# A helical minibinder on the surface of a DNA glycosylase

The starting design is an 82-residue, three-helix minibinder that rests its second and third helices against a G/U mismatch-specific DNA glycosylase from the Terrabacteria group. Every structure, gain, loss and neutral result described here is computed rather than measured.

Target: MAIDLLRPDLKFLFCGYNPSLRSGATGCHYAHPGNRFWRVLHAAGITERLYKPEEDEALLEEGIGFTNLCSRPTRRADELTREEILAGSDALRATLERLKPQAVAYTGIGVYKWFRRTSKVGWDVQTEPAVVGVVDVVVPSPSGLNRMVFDELVEHYRVLAPFVR

Starting binder: MLTAFERAERLADELERLLRRREERGRDLRPAFRMLRKMRRGARRAGDDDEEVAAGVEAILRVLVEIARKQLEEEEAEEARQ

A model of the two together, with the target as the first chain:
Amino acid sequence: MAIDLLRPDLKFLFCGYNPSLRSGATGCHYAHPGNRFWRVLHAAGITERLYKPEEDEALLEEGIGFTNLCSRPTRRADELTREEILAGSDALRATLERLKPQAVAYTGIGVYKWFRRTSKVGWDVQTEPAVVGVVDVVVPSPSGLNRMVFDELVEHYRVLAPFVR
Amino acid sequence: MLTAFERAERLADELERLLRRREERGRDLRPAFRMLRKMRRGARRAGDDDEEVAAGVEAILRVLVEIARKQLEEEEAEEARQ
Repeated sequence: MAIDLLRPDLKFLFCGYNPSLRSGATGCHYAHPGNRFWRVLHAAGITERLYKPEEDEALLEEGIGFTNLCSRPTRRADELTREEILAGSDALRATLERLKPQAVAYTGIGVYKWFRRTSKVGWDVQTEPAVVGVVDVVVPSPSGLNRMVFDELVEHYRVLAPFVR
Repeated sequence: MLTAFERAERLADELERLLRRREERGRDLRPAFRMLRKMRRGARRAGDDDEEVAAGVEAILRVLVEIARKQLEEEEAEEARQ
């Protein structure tokens, strides 16, 4: 089971929808072989080298944490119930209030739409914070199911560089 | 007493000064400047008419300024050690 990687004083917190089945089985974030997350982080200059999913705990030591809107692993995000998503949103808000990371990167526009309960969400930094003092940034899903070309995905993730370097 | 909008504008000016100092050291800060422009637009859209929105933008800019200050301090400390 993929376990949230959280601590006080986070520079940055990645928040996905929920774990893939591979991530649930391995306990590593973004572990599905088709997921582009780790390659995108390296290409965007967020990490100095290509990390493997099993190295996600090393990023926590550097102030980069991991969570999801919902904890239940599924094959597809559309398997999550509305009730699960709403409960997950409430829990996420409580976590952000408690830990107050400098920034949260939501890895998919749908994650943020559900969290903010709004249909109108753009990419990049948001001007209206969900929790005062926590910067919200929306980036595209790194899933292999996302049709966005790799170089475009990397360009979206480059907006995260100001928070790490 | 400054309004939230006026405080946000001052923070945006400070962030710009910090980013220019880092840019002079050869850093590619295009993503950071894009973020700054978006924050200025958000603050100006709110103005004095929407204090809650302006205060939200102010809070974001405070975080960004603090991050930029720490990064500049680290860069200056690293240069001094060389």

Binder M35, M39, V57, I60 and V63 cover a patch that includes target V125, T127, P129 and V135. Binder P31, A32, L64 and I67 meet the target's last helix around P162 and F163. At the edges, binder R22, K38 and Q71 hydrogen-bond to the target backbone. Each mutant is made from, and compared with, the best design so far, called the parent.

## 1. M39I and L64I

The M39I, L64I mutant is a far poorer predicted binder. In the parent, M39 lies against target V125 and T127, and L64 against F163. The mutant cannot be placed reliably. Isoleucine branches close to the backbone and may fit badly at either site.

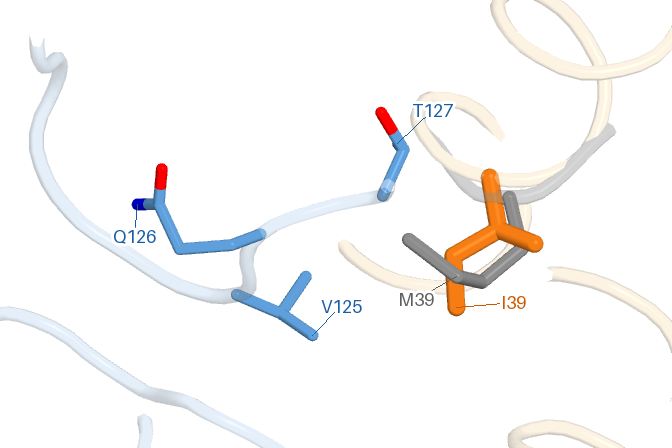
M39I overlaid on the parent's pose near target V125 and T127, with the old side chain gray, the new one orange and target residues blue. Only one of the repeated predictions is pictured each time, with dashes for its possible hydrogen bonds; only those that persist from model to model count as bonds in the text.

## 2. M39L and I60V

Together, M39L and I60V are expected to enhance affinity, and this mutant becomes the parent. L39 keeps methionine's contacts, while V60 holds target P129 and V135 but releases T127. A backbone hydrogen bond appears between binder V57 and target T127, suggesting that the shorter side chains let the chains settle closer.

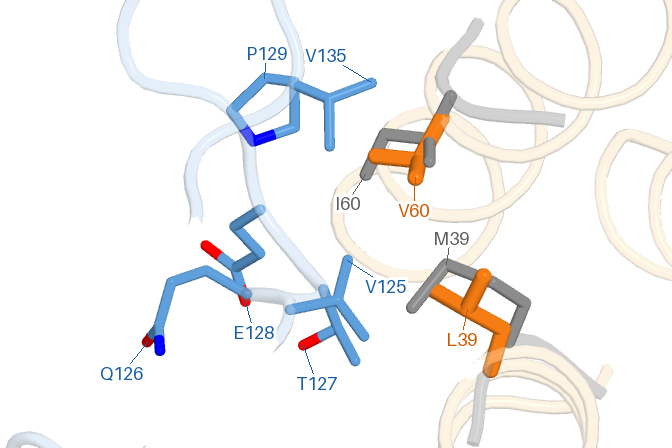
M39L and I60V beside target V125, T127, P129 and V135.

## 3. K38R and L39I

Combining K38R with L39I gives a poorer predicted binder. Arginine trades lysine's hydrogen bonds to the backbone of target W123 and V125 for a salt bridge with D124. I39 still reaches target V125 but loses T127. Either mutation could be responsible.

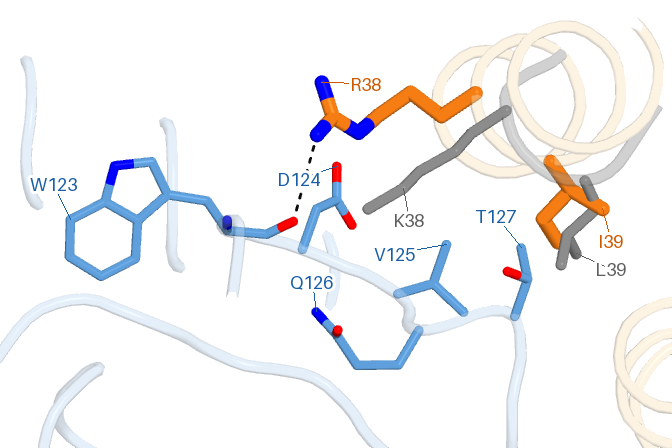
K38R and L39I along target W123 to T127.

## 4. A4S and Q71A

A4S with Q71A leaves predicted affinity about the same, so the parent stays. Binder position 4 has no lasting contact in either form. A71 gives up hydrogen bonds to the backbone of target P162 and R165 and only grazes R165, which suggests those bonds are dispensable.

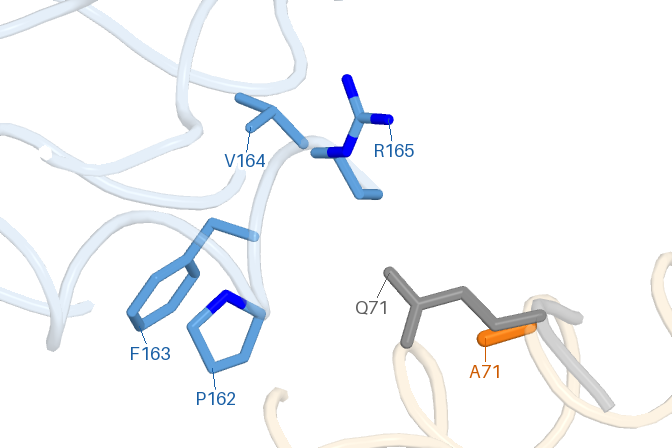
Q71A near target P162 to R165.

## 5. K38R and V57I

The pair K38R and V57I is expected to reduce affinity. R38 again pairs with target D124 and leaves V125, though it keeps the W123 bond. I57 preserves valine's contacts, but binder L39 loses target T127. In both K38R mutants, the salt bridge apparently fails to offset other changes.

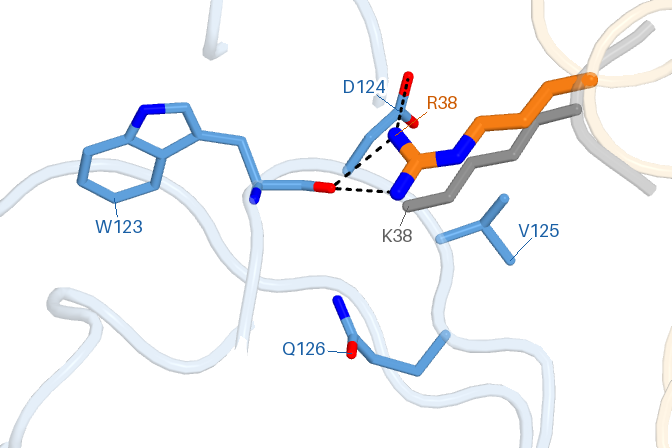
K38R beside target W123, D124 and V125.

## 6. M35L and V53A

M35L plus V53A makes a poorer predicted binder. L35 still meets target V125, P162 and F163, while A53 loses faint contact with T127 and E128. Nearby, binder K38 swaps its backbone hydrogen bonds for a salt bridge to target D124, and binder P31 leaves target R158, so the helix may sit differently.

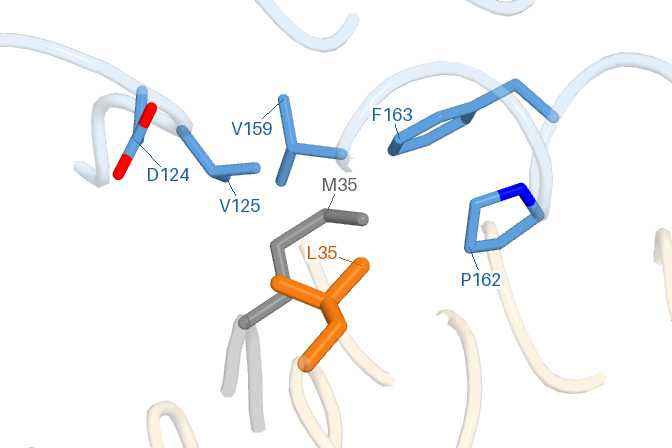
M35L among target V125, P162 and F163.

## 7. V63Q

V63Q has little effect on predicted affinity and is not retained. Glutamine keeps valine's contacts with target G133 and V135 and adds a hydrogen bond to the G133 backbone. That bond may only repay the cost of removing water from the amide.

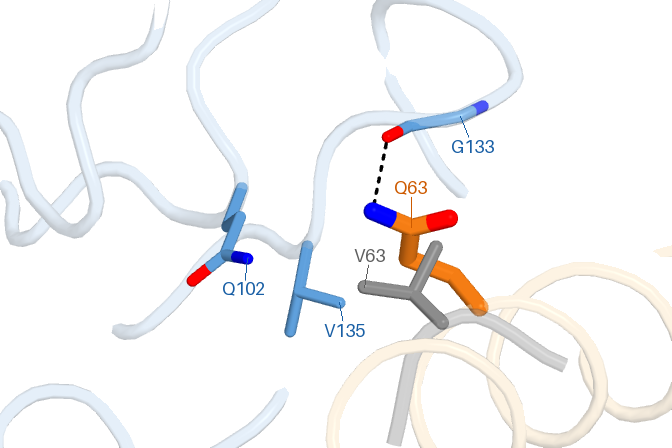
V63Q beside target Q102, G133 and V135.

## 8. M35R and V60H

M35R and V60H together are expected to reduce affinity sharply, and no dependable complex emerges. The parent's M35 touches target V125, P162 and F163, and its V60 touches P129 and V135. These nonpolar surfaces probably offer little compensation for burying a charge or a polar ring.

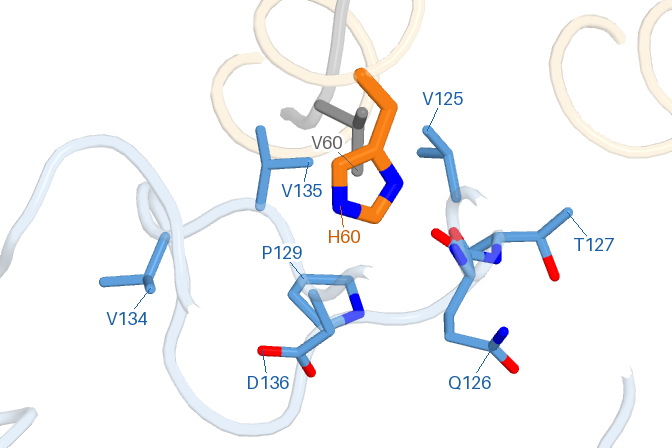
V60H near target T127, P129 and V135.

## 9. L64F and I67E

With L64F and I67E, the design is a much poorer predicted binder, and its placement becomes uncertain. Both original residues contact target F163, and I67 also meets Q102. The larger ring may crowd this patch, or the carboxylate may be stranded against an aromatic surface.

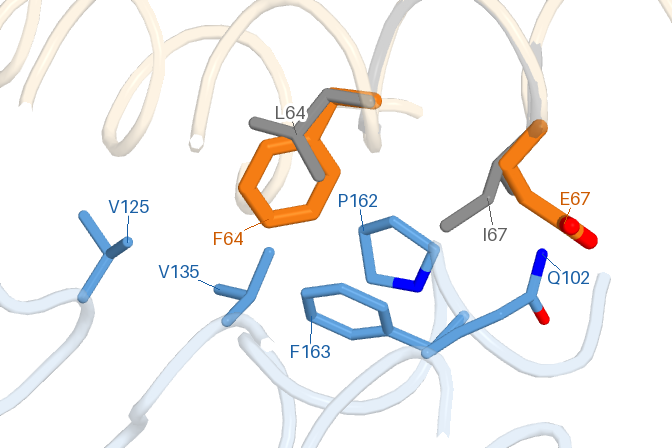
L64F and I67E overlaid on the parent's pose near target Q102, V135 and F163.

## 10. L39F and V57L

A large reduction in affinity is expected from L39F with V57L. F39 still touches target V125 and T127, and L57 touches T127 without the backbone hydrogen bond. Binder M35 and K38 lose side-chain contact with target P162 and V125, respectively. Added bulk plausibly wedges the surfaces apart.

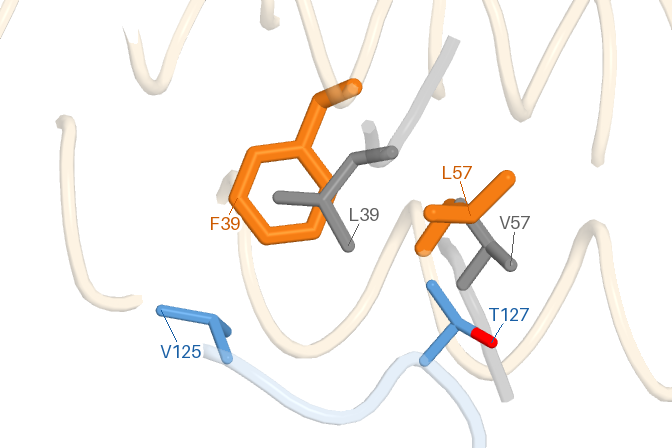
L39F and V57L against target V125 and T127.

## 11. M35W and G56Q

The M35W, G56Q mutant is a comparable predicted binder, and the parent stands. W35 keeps methionine's partners and hydrogen-bonds to the backbone of target V159, while Q56 lies against E128 and P129. Losses elsewhere, including the bond from binder V57 to target T127, may cancel these gains.

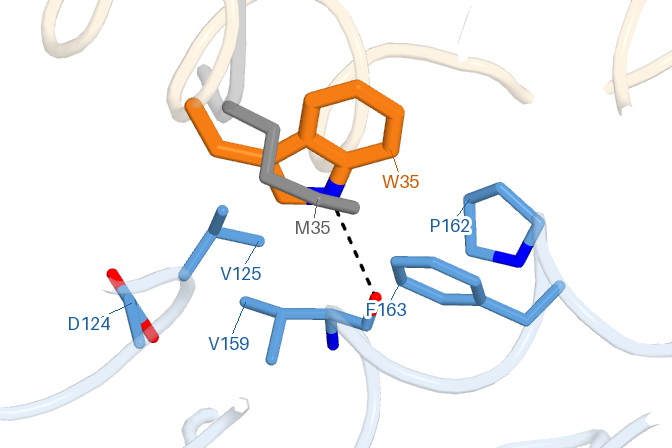
M35W among target V125, V159, P162 and F163.

## 12. K38Y and I67R

K38Y with I67R yields a far poorer predicted binder, with no trustworthy bound arrangement. Tyrosine removes the amine that bonded to target W123 and V125, and arginine brings charge to where isoleucine met F163. The latter seems chemically harder to accommodate, but the two effects are not separated.

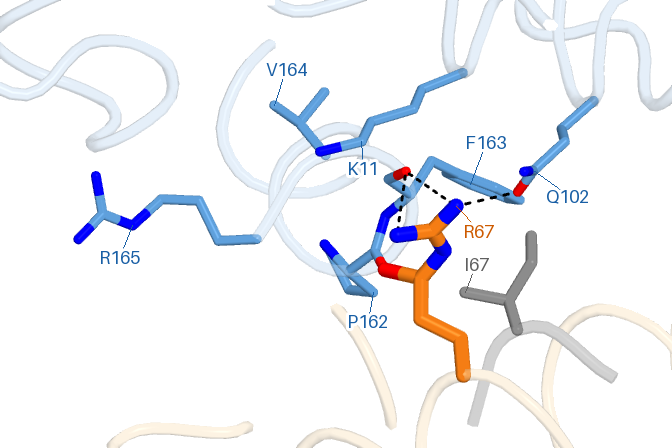
I67R near target K11, Q102, F163 and R165.

## 13. Q71E

Q71E alone is expected to reduce affinity greatly. Glutamate stays against target R165 but loses the hydrogen bonds to the P162 and R165 backbone. Alanine lost them with little consequence, so the likelier problem is a negative charge facing carbonyl oxygens at the end of the target chain.

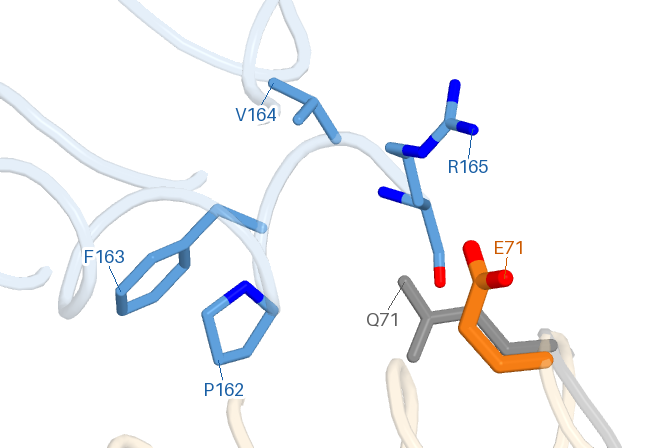
Q71E beside target P162 to R165.

## 14. V53A

V53A by itself gives a better predicted binder and is carried forward. Valine and alanine both merely brush target T127 and E128, so the contacts do not explain the gain. The result does implicate M35L, alone or in combination, in the decline of mutant 6.

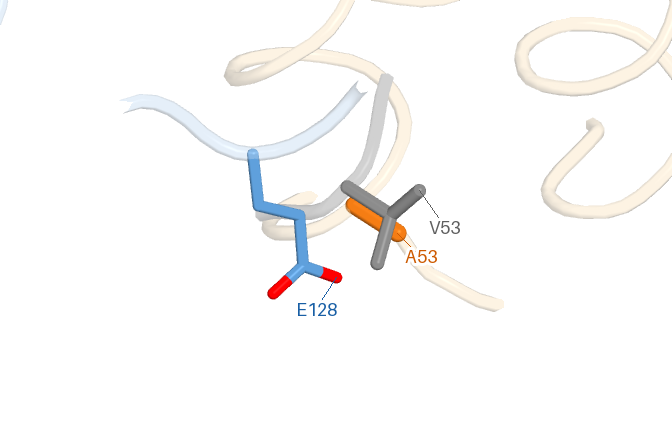
V53A next to target E128.

## 15. V57H

V57H is expected to reduce affinity. Histidine remains against target T127, but the backbone hydrogen bond disappears. Binder P31 also leaves target R158 and P162, and binder R34 loses a salt bridge to target E155. The larger side chain may tilt the binder.

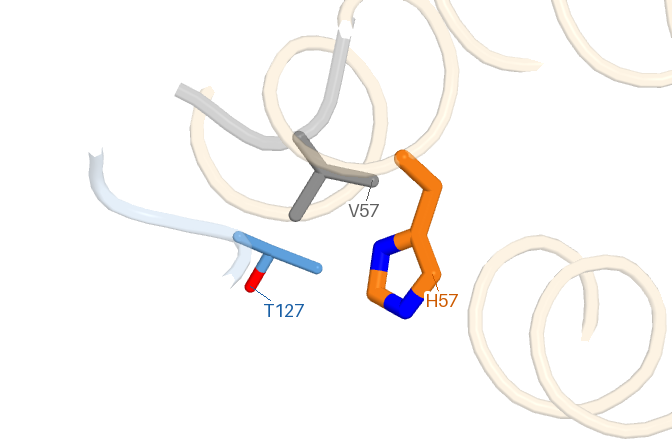
V57H against target T127.

## 16. E75Q

Predicted affinity is essentially unchanged by E75Q, which is not kept. Neither side chain makes a persistent contact with the target. Binder P31 shifts from target P162 to V159 without evident cost.

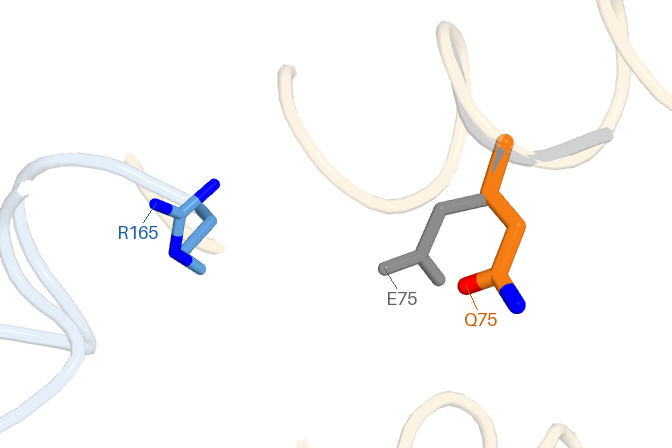
E75Q shown with target R165.

## 17. V60Y and I67W

Introducing V60Y and I67W produces a much poorer predicted binder that cannot be positioned with confidence. The parent's V60 fits against target P129 and V135, and its I67 against Q102 and F163. One or both sites probably lack room for a large ring.

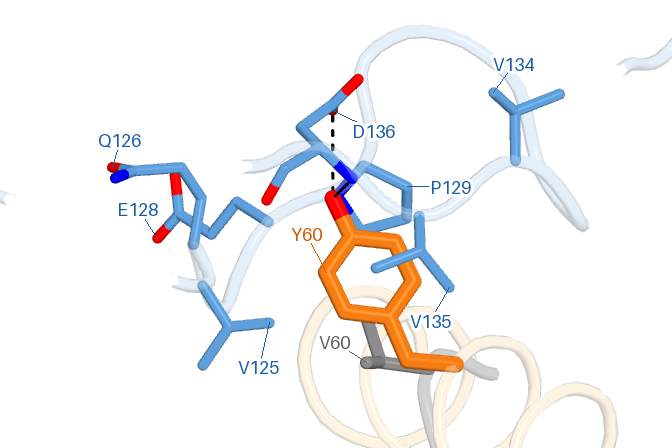
V60Y near target V125, P129 and V135.

## 18. A32R and K38I

A32R with K38I is expected to enhance affinity, and both are kept. R32 extends alanine's contact with target P162 to F163, presumably through its aliphatic stem. I38 gives up lysine's hydrogen bonds and rests against target D124 and V125. Binder R34 moves its salt bridge from target E155 to D124, and binder M35 exchanges target P162 for V137. Improved nonpolar contact may explain the gain, though neither mutation can be credited alone.

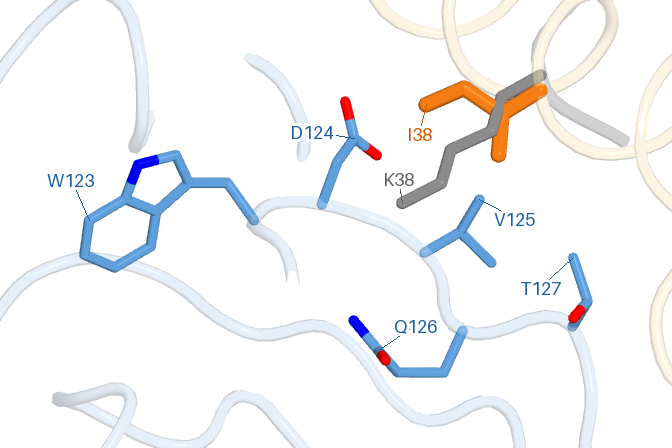
K38I beside target W123, D124 and V125.

## The resulting design

Mutant 18 is the best overall and a far better predicted binder than the start, with a confidently modelled interface. It carries A32R, K38I, M39L, V53A and I60V.

Final binder: MLTAFERAERLADELERLLRRREERGRDLRPRFRMLRILRRGARRAGDDDEEAAAGVEAVLRVLVEIARKQLEEEEAEEARQ

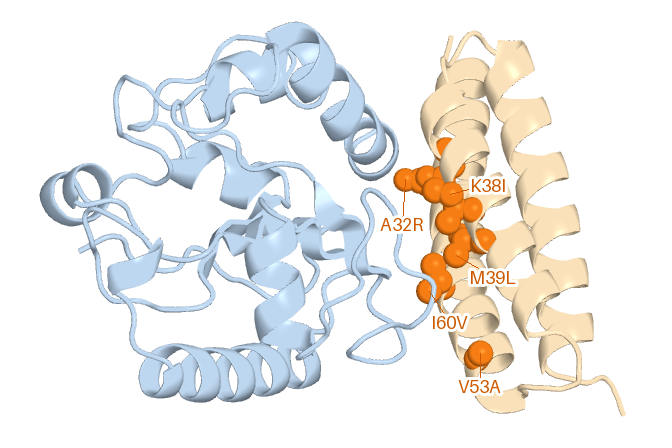
The final complex, with the target pale blue, the binder pale orange and side chains that differ from the start as orange spheres.

## What this target wants from a binder

The predictions favor a closely fitted, largely aliphatic face. Binder L39 and V57 cover the target's V125 to T127 loop, binder V60 meets target P129 and V135, and binder M35, L64 and I67 surround target F163. Methionine appears preferable to leucine at position 35, where tryptophan is tolerated alongside G56Q.

Around this core, the predictions favor alanine at binder position 53 and the combination of R32 and I38. Position 63 accepts valine or glutamine, and position 71 accepts glutamine or alanine. Extra hydrogen bonds and salt bridges do not reliably improve predicted affinity.

The clearest single residue to avoid is glutamate at binder position 71. The predictions also disfavor side chains larger than valine at 57. On the evidence of paired mutations only, they disfavor isoleucine or phenylalanine at 39 and 64, arginine at 38, rings at 60 and 67, and charge at 35 and 67.